The target is a HicB-like antitoxin domain-containing protein from the Terrabacteria group. Its site, approached by an antibody Fv, spans an acidic helical face, neighbouring strands with hydrophobic side chains, and several loops. All structures and binding outcomes here come from computation, not measurement.

Target sequence: MKYAVVYERTPNNYCAYAPDLPGCISTGKTWDDVREMIQEAITFHLEDMAENGEPVLLPRMSVGDAMAYHVESLSQAGEDIPDLETTFGTVEVEVATATSTAAPA

Starting Fv: VH: EVQLVESGGGLVQPGGSLRLSCAASGFTFKRYAIHWVRQAPGKGLEWVASINSYDGSTSYADSVKGRFTISADTSKNTAYLQMNSLRAEDTAVYYCAREAGVVGSGSSTGSGMAYWGQGTLVTVSS VL: DIQMTQSPSSLSASVGDRVTITCRASQSVSLFLAWYQQKPGKAPKLLIYSANILQSGVPSRFSGSRSGTDFTLTISSLQPEDFATYYCQQGLYGYTFGQGTKVEIK

Predicted structure:
Amino acid sequence: MKYAVVYERTPNNYCAYAPDLPGCISTGKTWDDVREMIQEAITFHLEDMAENGEPVLLPRMSVGDAMAYHVESLSQAGEDIPDLETTFGTVEVEVATATSTAAPA
Amino acid sequence: EVQLVESGGGLVQPGGSLRLSCAASGFTFKRYAIHWVRQAPGKGLEWVASINSYDGSTSYADSVKGRFTISADTSKNTAYLQMNSLRAEDTAVYYCAREAGVVGSGSSTGSGMAYWGQGTLVTVSS
Amino acid sequence: DIQMTQSPSSLSASVGDRVTITCRASQSVSLFLAWYQQKPGKAPKLLIYSANILQSGVPSRFSGSRSGTDFTLTISSLQPEDFATYYCQQGLYGYTFGQGTKVEIK
């Protein structure tokens, strides 16, 4: 499964989030670090959902959808907030099939 | 059921030390960050310290750096706050809290504090 | 350190009113903002995390939004049990709570 990911450079670090997985966030000291950290965070997030008997949230957003989602979250920023350097991509993770309780989308 | 239970509060003189404990249950302890947050009588919330139980990394508020140490024993599902060189302004109810989201190596702990204990009172007075 | 400034410091409202509380960060905190409710003598309760994600078990009358460094907690129809103090908290650069907003029911 491929989840769209939004990456941002902040004044002190780099952060990332997956719009399809609410609360799935990560940080890193470099772009390469945060790419690795968000992959681990997505994996842990899905495992935690499965262990709690929750349906696995399947990826629904393309990279383009994630870009639109991110821009909309900033649409009210106006001139008061500098745009952070932002990159978009995907993270591929494997879903365990033996214990899945996920409902079809 | 997620539970967090603080202990170790009490009365101590200025310059003294206390060690608070946060016993956790109902979740995989190593997957979540643990926080200490305090509230002085009649005042707002103040974050004190955090530990990422997965990789052991810590962070502290400037007001407690060098005096307080957060730690965790994952085999006992317990976080600790060692408080040294206590001052009157450290008088507060101390809560432990668990991060909402799971953590990995180097992951942010900024997704919010989903579960809280009932708190333990620390009084620092002469 | 990042300062989190809440407004108003207190408000009074009637049951059924729409209530809005604002929290301003002194610099960008991205989406790393949470809202808490605290009733007298009790621990805080998480309402909203990641700016607009409703915590499990929190009534849908609560919502969060972001406009740049300004964050808003909205209670669409105030209930008697919503009498409390509300705090925002940023989590990108350490953790910083706002000073709180006391909501009193008329």
């Amino acid at each position: 499964m491929k989840y769209a990911v939004v990456y941002e450079r902040t004044p002190n670090n780099y952060c990332a989030y997956a719009p399809d997985l609410p609360g799935c966030i990560s940080t890193g000291k470099t772009w390469d670090d945060v790419r690795e950290m968000i992959q681990e965070a997505i994996t842990f997030h899905l495992e935690d959902m499965a262990e709690n008997g929750e349906p696995v949230l399947l990826p629904r957003m393309s990279v383009g959808d994630a870009m639109a989602y991110h821009v909309e979250s900033l649409s009210q920023a106006g001139e008061d907030i500098p745009d952070l350097e932002t990159t978009f991509g995907t993270v591929e993770v494997e879903v365990a099939t033996a214990t899945s309780t996920a409902a079809p989308a | 059921e997620v539970q967090l239970v603080e202990s170790g509060g009490g009365l101590v003189q200025p310059g003294g030390s206390l060690r608070l404990s946060c016993a956790a249950s109902g979740f995989t302890f190593k997957r979540y960050a643990i926080h200490w947050v305090r509230q002085a009588p009649g005042k707002g919330l103040e974050w004190v310290a955090s530990i990422n139980s997965y990789d052991g990394s810590t962070s502290y508020a400037d007001s407690v750096k060098g005096r307080f140490t957060i730690s965790a024993d994952t085999s006992k599902n317990t976080a600790y706050l060692q408080m040294n060189s206590l001052r009157a302004e450290d008088t507060a109810v101390y809560y432990c809290a668990r991060e909402a989201g799971v953590v990995g190596s180097g992951s942010s702990t900024g997704s919010g504090m989903a579960y809280w204990g009932q708190g333990t009172l620390v009084t620092v007075s002469s | 350190d990042i300062q989190m400034t809440q407004s108003p410091s207190s408000l009074s409202a009637s049951v059924g009113d729409r209530v809005t509380i604002t929290c301003r960060a002194s610099q960008s905190v991205s989406l790393f903002l949470a809202w808490y409710q605290q009733k007298p003598g009790k621990a805080p309760k998480l309402l909203i995390y990641s700016a607009n994600i409703l915590q499990s078990g929190v009534p849908s009358r609560f919502s969060g939004s972001r406009s740049g460094t300004d964050f808003t907690l909205t209670i669409s129809s105030l209930q008697p049990e919503d009498f409390a103090t509300y705090y925002c908290q940023q989590g990108l650069y350490g953790y910083t709570f706002g000073q709180g907003t006391k909501v009193e029911i008329k």

Numbering is sequential along each chain. Binder residues carry VH or VL, and unprefixed residues belong to the target. Each variant is built on and compared with the reference, the best design so far.

If VH G101H is tested, it should come out far ahead of the starting Fv. This CDR-H3 glycine has no stable contact, whereas histidine rests against G23 and H45, plausibly filling unused space. Elsewhere, VL Q27 reaches P11 and N12, while VH Y32 loses its hydrogen bond to D48. The variant becomes the reference.

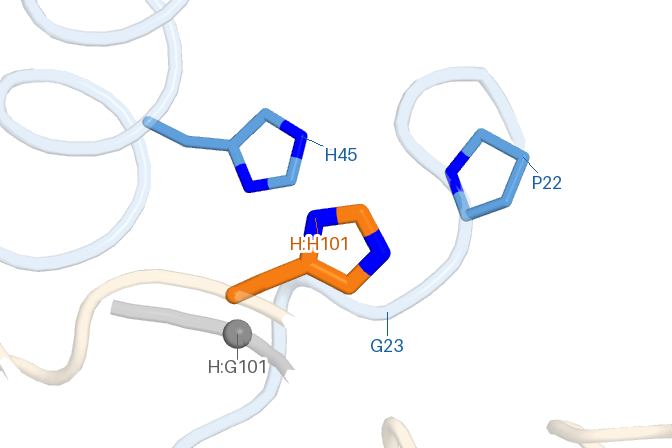
VH G101H near P22, G23 and H45, with the old residue gray, the new one orange and target residues blue. The close-ups each come from a single predicted structure, whose polar contacts are dashed; only those that persist from model to model count as bonds in the text.

With VH K30R and VH G104T, the predicted association seems to improve. Neither lysine nor arginine at VH 30, in CDR-H1, engages the target. In CDR-H3, a glycine that grazes E40 and F44 becomes a threonine lying against E40 and A41. That added packing is the likelier cause, though neither mutation is tested alone. Both are carried forward.

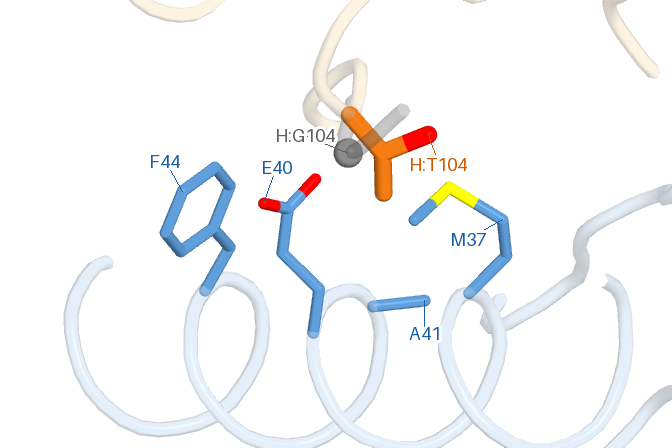
VH G104T beside M37, E40, A41 and F44.

For the VH T109A variant, the predicted affinity declines. This CDR-H3 threonine packs against T27, while alanine only brushes I25 and T27, apparently too short to cover the strand. Threonine stays.

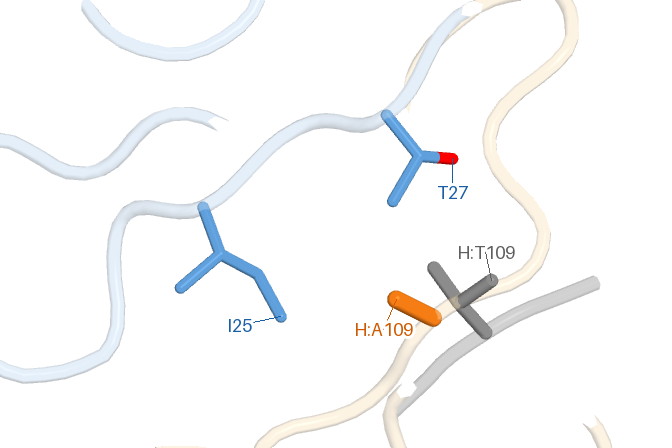
VH T109A with I25 and T27.

If VL L31I and VL S50I are tested together, they should fall far behind the reference. The CDR-L1 isoleucine keeps leucine's contact with Y17. In CDR-L2, serine skims G23 and I25, and isoleucine only I25. The contact of VL F32 with T27 and the backbone hydrogen bond from VL R66 to S75 disappear, but milder setbacks share these losses, leaving the size of this one unexplained. The pair is dropped.

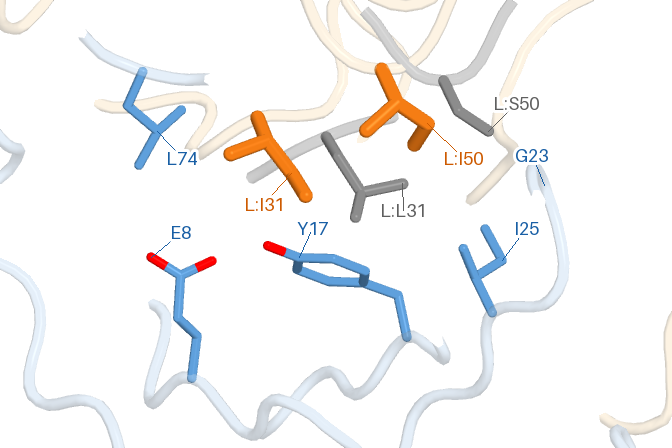
VL L31I and VL S50I near Y17, G23 and I25.

With VH V103S, the modelled association seems to deteriorate. This CDR-H3 valine touches F44 only lightly, and serine makes no lasting contact. Valine may help shape the loop or shield the neighbouring hydrophobic patch, and it is retained.

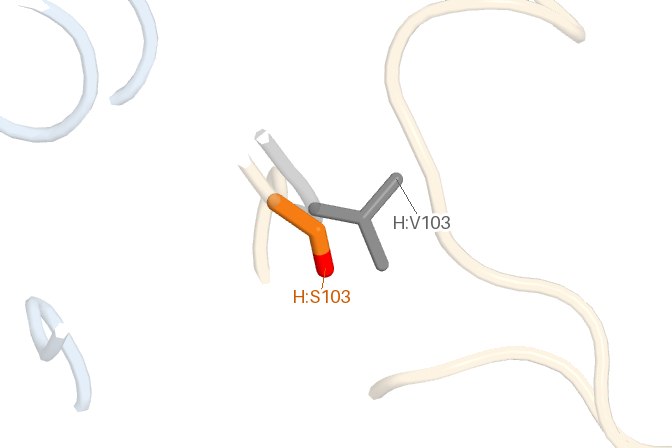
VH V103S, with no target residue close enough to draw.

For the variant with VL S28T and VL S50N, the computed affinity holds steady. In CDR-L1, threonine keeps serine's contact with L84 and adds T10. In CDR-L2, asparagine is as marginal to G23 and I25 as serine. Modest polar replacements appear tolerated, at least together, and the reference is unchanged.

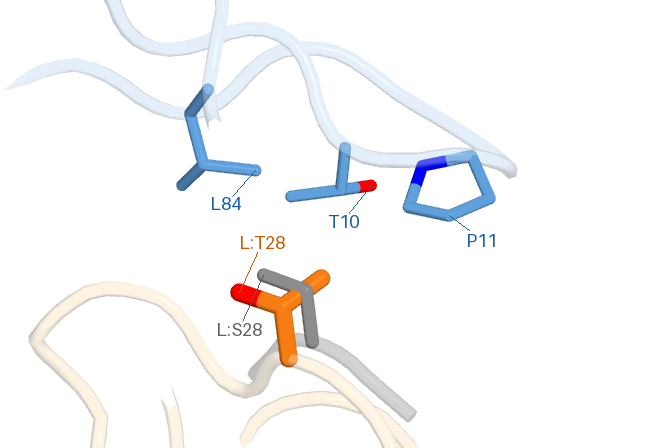
VL S28T beside T10, P11 and L84.

If VH H101S is tested with VL L92Y, the variant should come out far behind the reference. Serine keeps the contact with G23 and hydrogen-bonds to its backbone, while the CDR-L3 tyrosine meets T10 and C15 as leucine does. The Fv nevertheless shifts on the target. Lost histidine bulk or crowding by tyrosine could be responsible, and neither mutation is kept.

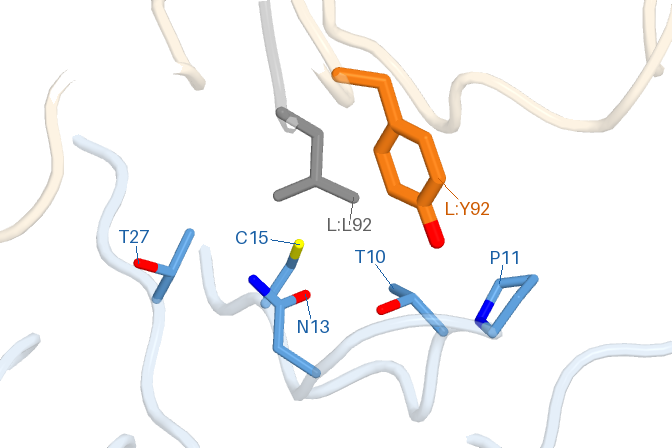
VL L92Y near T10, N13 and C15.

With VH Y54R and VL S30R, the predicted association seems to deteriorate sharply. In the reference, the CDR-H2 tyrosine lies against F44, and the CDR-L1 serine hydrogen-bonds to E8 and contacts C15. The variant cannot be placed reliably, so its contacts are unknown. Long arginines may fit these positions poorly despite the acidic surroundings. Both are discarded.

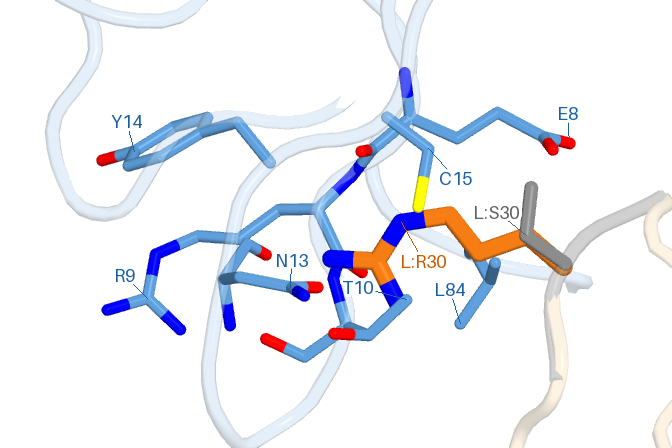
VL S30R laid onto the earlier design's pose, near E8, T10 and C15.

For the VL F32M variant, the expected affinity declines steeply. This CDR-L1 phenylalanine spans C15, I25 and T27, but methionine reaches only I25. A flexible chain probably cannot cover the strands as a broad ring does, and phenylalanine remains.

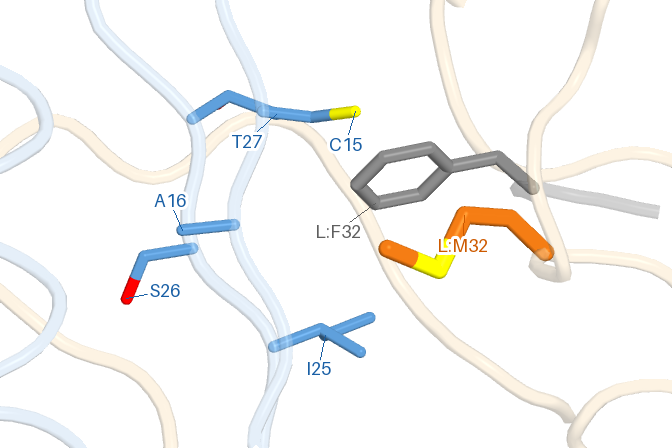
VL F32M with C15, I25 and T27.

If VL S30D and VL Y49Q are tested, they should finish behind the reference. Aspartate replaces serine's hydrogen bond to E8 with a nearby like charge. The framework tyrosine covers P22 and G23, whereas glutamine scarcely reaches G23. Repulsion and lost packing may both contribute, and the pair is set aside.

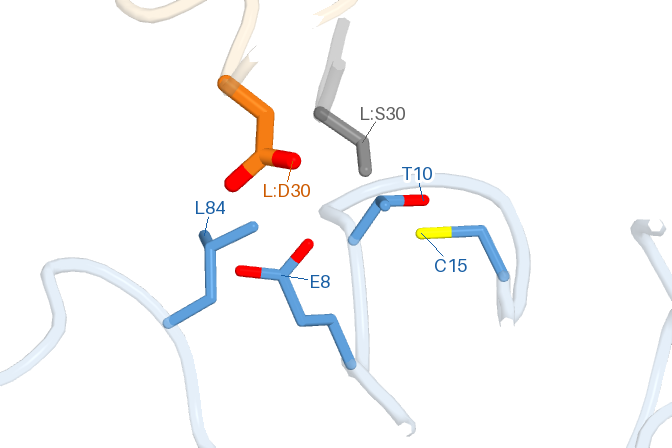
VL S30D near E8, T10, C15 and L84.

With VH R31M, the computed association seems to deteriorate greatly. This CDR-H1 arginine forms salt bridges with E47 and E51 and leans on D48. Methionine instead meets F44, and the binding pose moves. New CDR-H3 contacts with I25, S26 and T27 apparently cannot replace the charge pairing, so arginine stays.

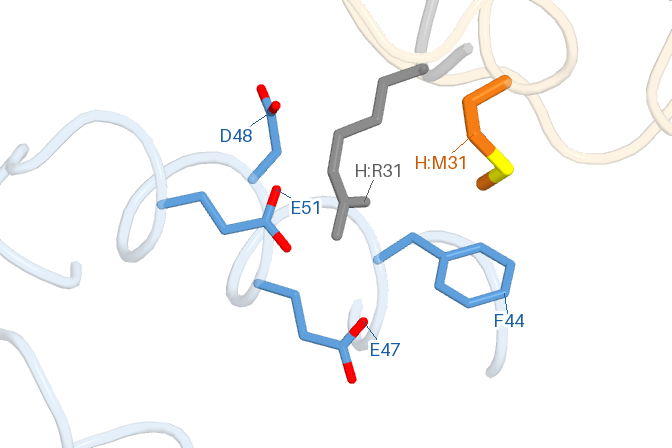
VH R31M beside F44, E47, D48 and E51.

For the variant with VL L92N and VL Y93I, the predicted affinity improves. In CDR-L3, asparagine trades leucine's packing against T10 and C15 for hydrogen bonds to N12 and N13. Isoleucine loses tyrosine's hydrogen bond to T10 but still contacts N12. An amide, able to donate and accept hydrogen bonds, plausibly suits these target asparagines, although the gain cannot be assigned to either mutation. Both enter the reference.

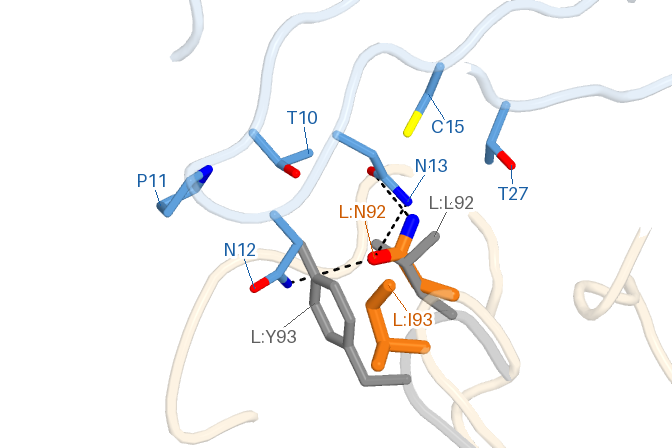
VL L92N and VL Y93I near T10, N12, N13 and C15.

If VH R31K and VH T109I are tested, they should trail the reference by a wide margin. Lysine keeps the salt bridge to E51 but not E47, and isoleucine loses threonine's contact with T27. The hydrogen bond from VH T28 to E51 also goes. Arginine's broad guanidinium may bridge the glutamates better, but either mutation could drive the loss, and neither is retained.

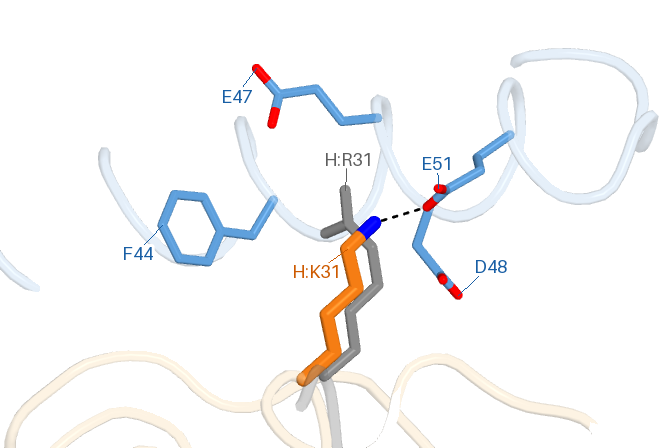
VH R31K with F44, E47, D48 and E51.

With VL S50R and VL I53L, both in CDR-L2, the modelled association seems to weaken severely. Where serine hardly reaches the target, arginine contacts Y17 and I25 and hydrogen-bonds to Y69. Leucine preserves the contact with P22, while VL S28 loses L84. These contacts do not explain the drop, though burying a charge beside hydrophobic residues may be costly. The reference stands.

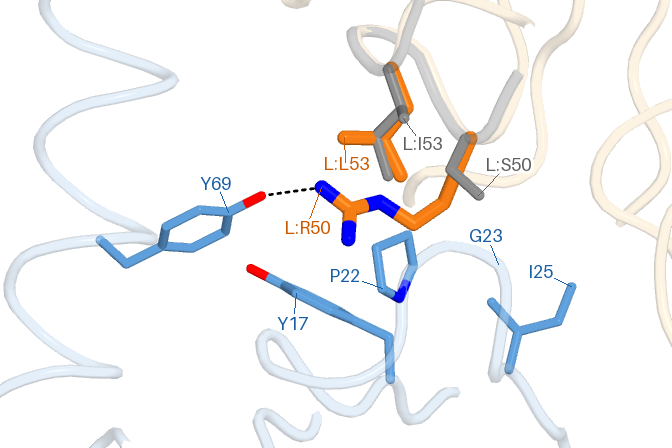
VL S50R and VL I53L near Y17, P22, I25 and Y69.

For the VL F32K variant, the predicted affinity declines. Lysine keeps the contacts with C15 and I25 and hydrogen-bonds to T27, while VH T109 loses its own contact with T27. Like methionine, it seems an incomplete substitute for the aromatic ring, and it is not adopted.

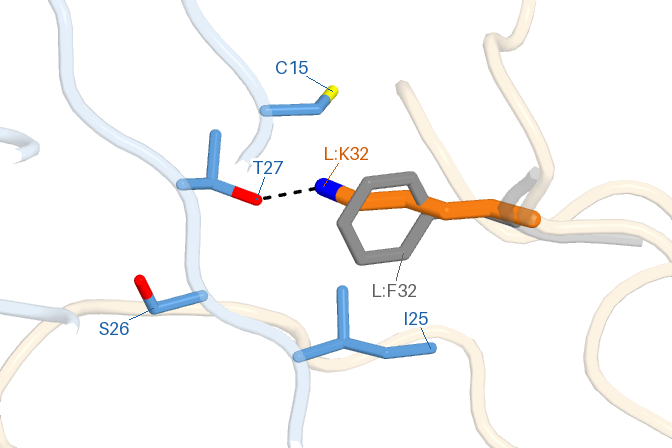
VL F32K beside C15, I25, S26 and T27.

The best design overall carries VH K30R, VH G101H, VH G104T, VL L92N and VL Y93I. It is predicted to bind far better than the starting Fv, through a confidently modelled interface.

Final Fv: VH: EVQLVESGGGLVQPGGSLRLSCAASGFTFRRYAIHWVRQAPGKGLEWVASINSYDGSTSYADSVKGRFTISADTSKNTAYLQMNSLRAEDTAVYYCAREAHVVTSGSSTGSGMAYWGQGTLVTVSS VL: DIQMTQSPSSLSASVGDRVTITCRASQSVSLFLAWYQQKPGKAPKLLIYSANILQSGVPSRFSGSRSGTDFTLTISSLQPEDFATYYCQQGNIGYTFGQGTKVEIK

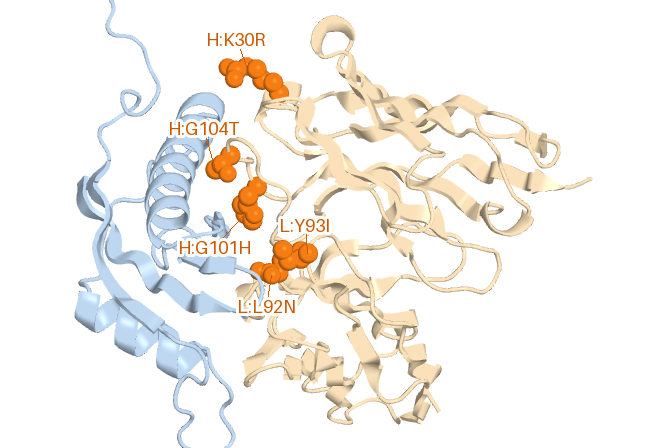
The final complex, with the target pale blue, the binder pale orange and side chains that differ from the start as orange spheres.

On the helical face, the predictions favor arginine at VH 31 for E47 and E51, with VH Y54 and VH V102 against F44 and valine kept at VH 103. CDR-H3 does best with side chains that reach the surface: histidine at VH 101 by G23, threonine at VH 109 on T27, and probably threonine at VH 104. The strands favor an aromatic ring at VL 32. Evidence from paired mutations supports a small neutral hydrogen-bond donor at VL 30 for E8, tyrosine at VL 49 over P22 and G23, and VL N92 with VL I93 beside N12 and N13. The predictions disfavor removing the salt bridges, shrinking CDR-H3 side chains or replacing the VL 32 ring with a flexible chain. Less certainly, they also disfavor either charge at VL 30 and bulky residues at VL 50.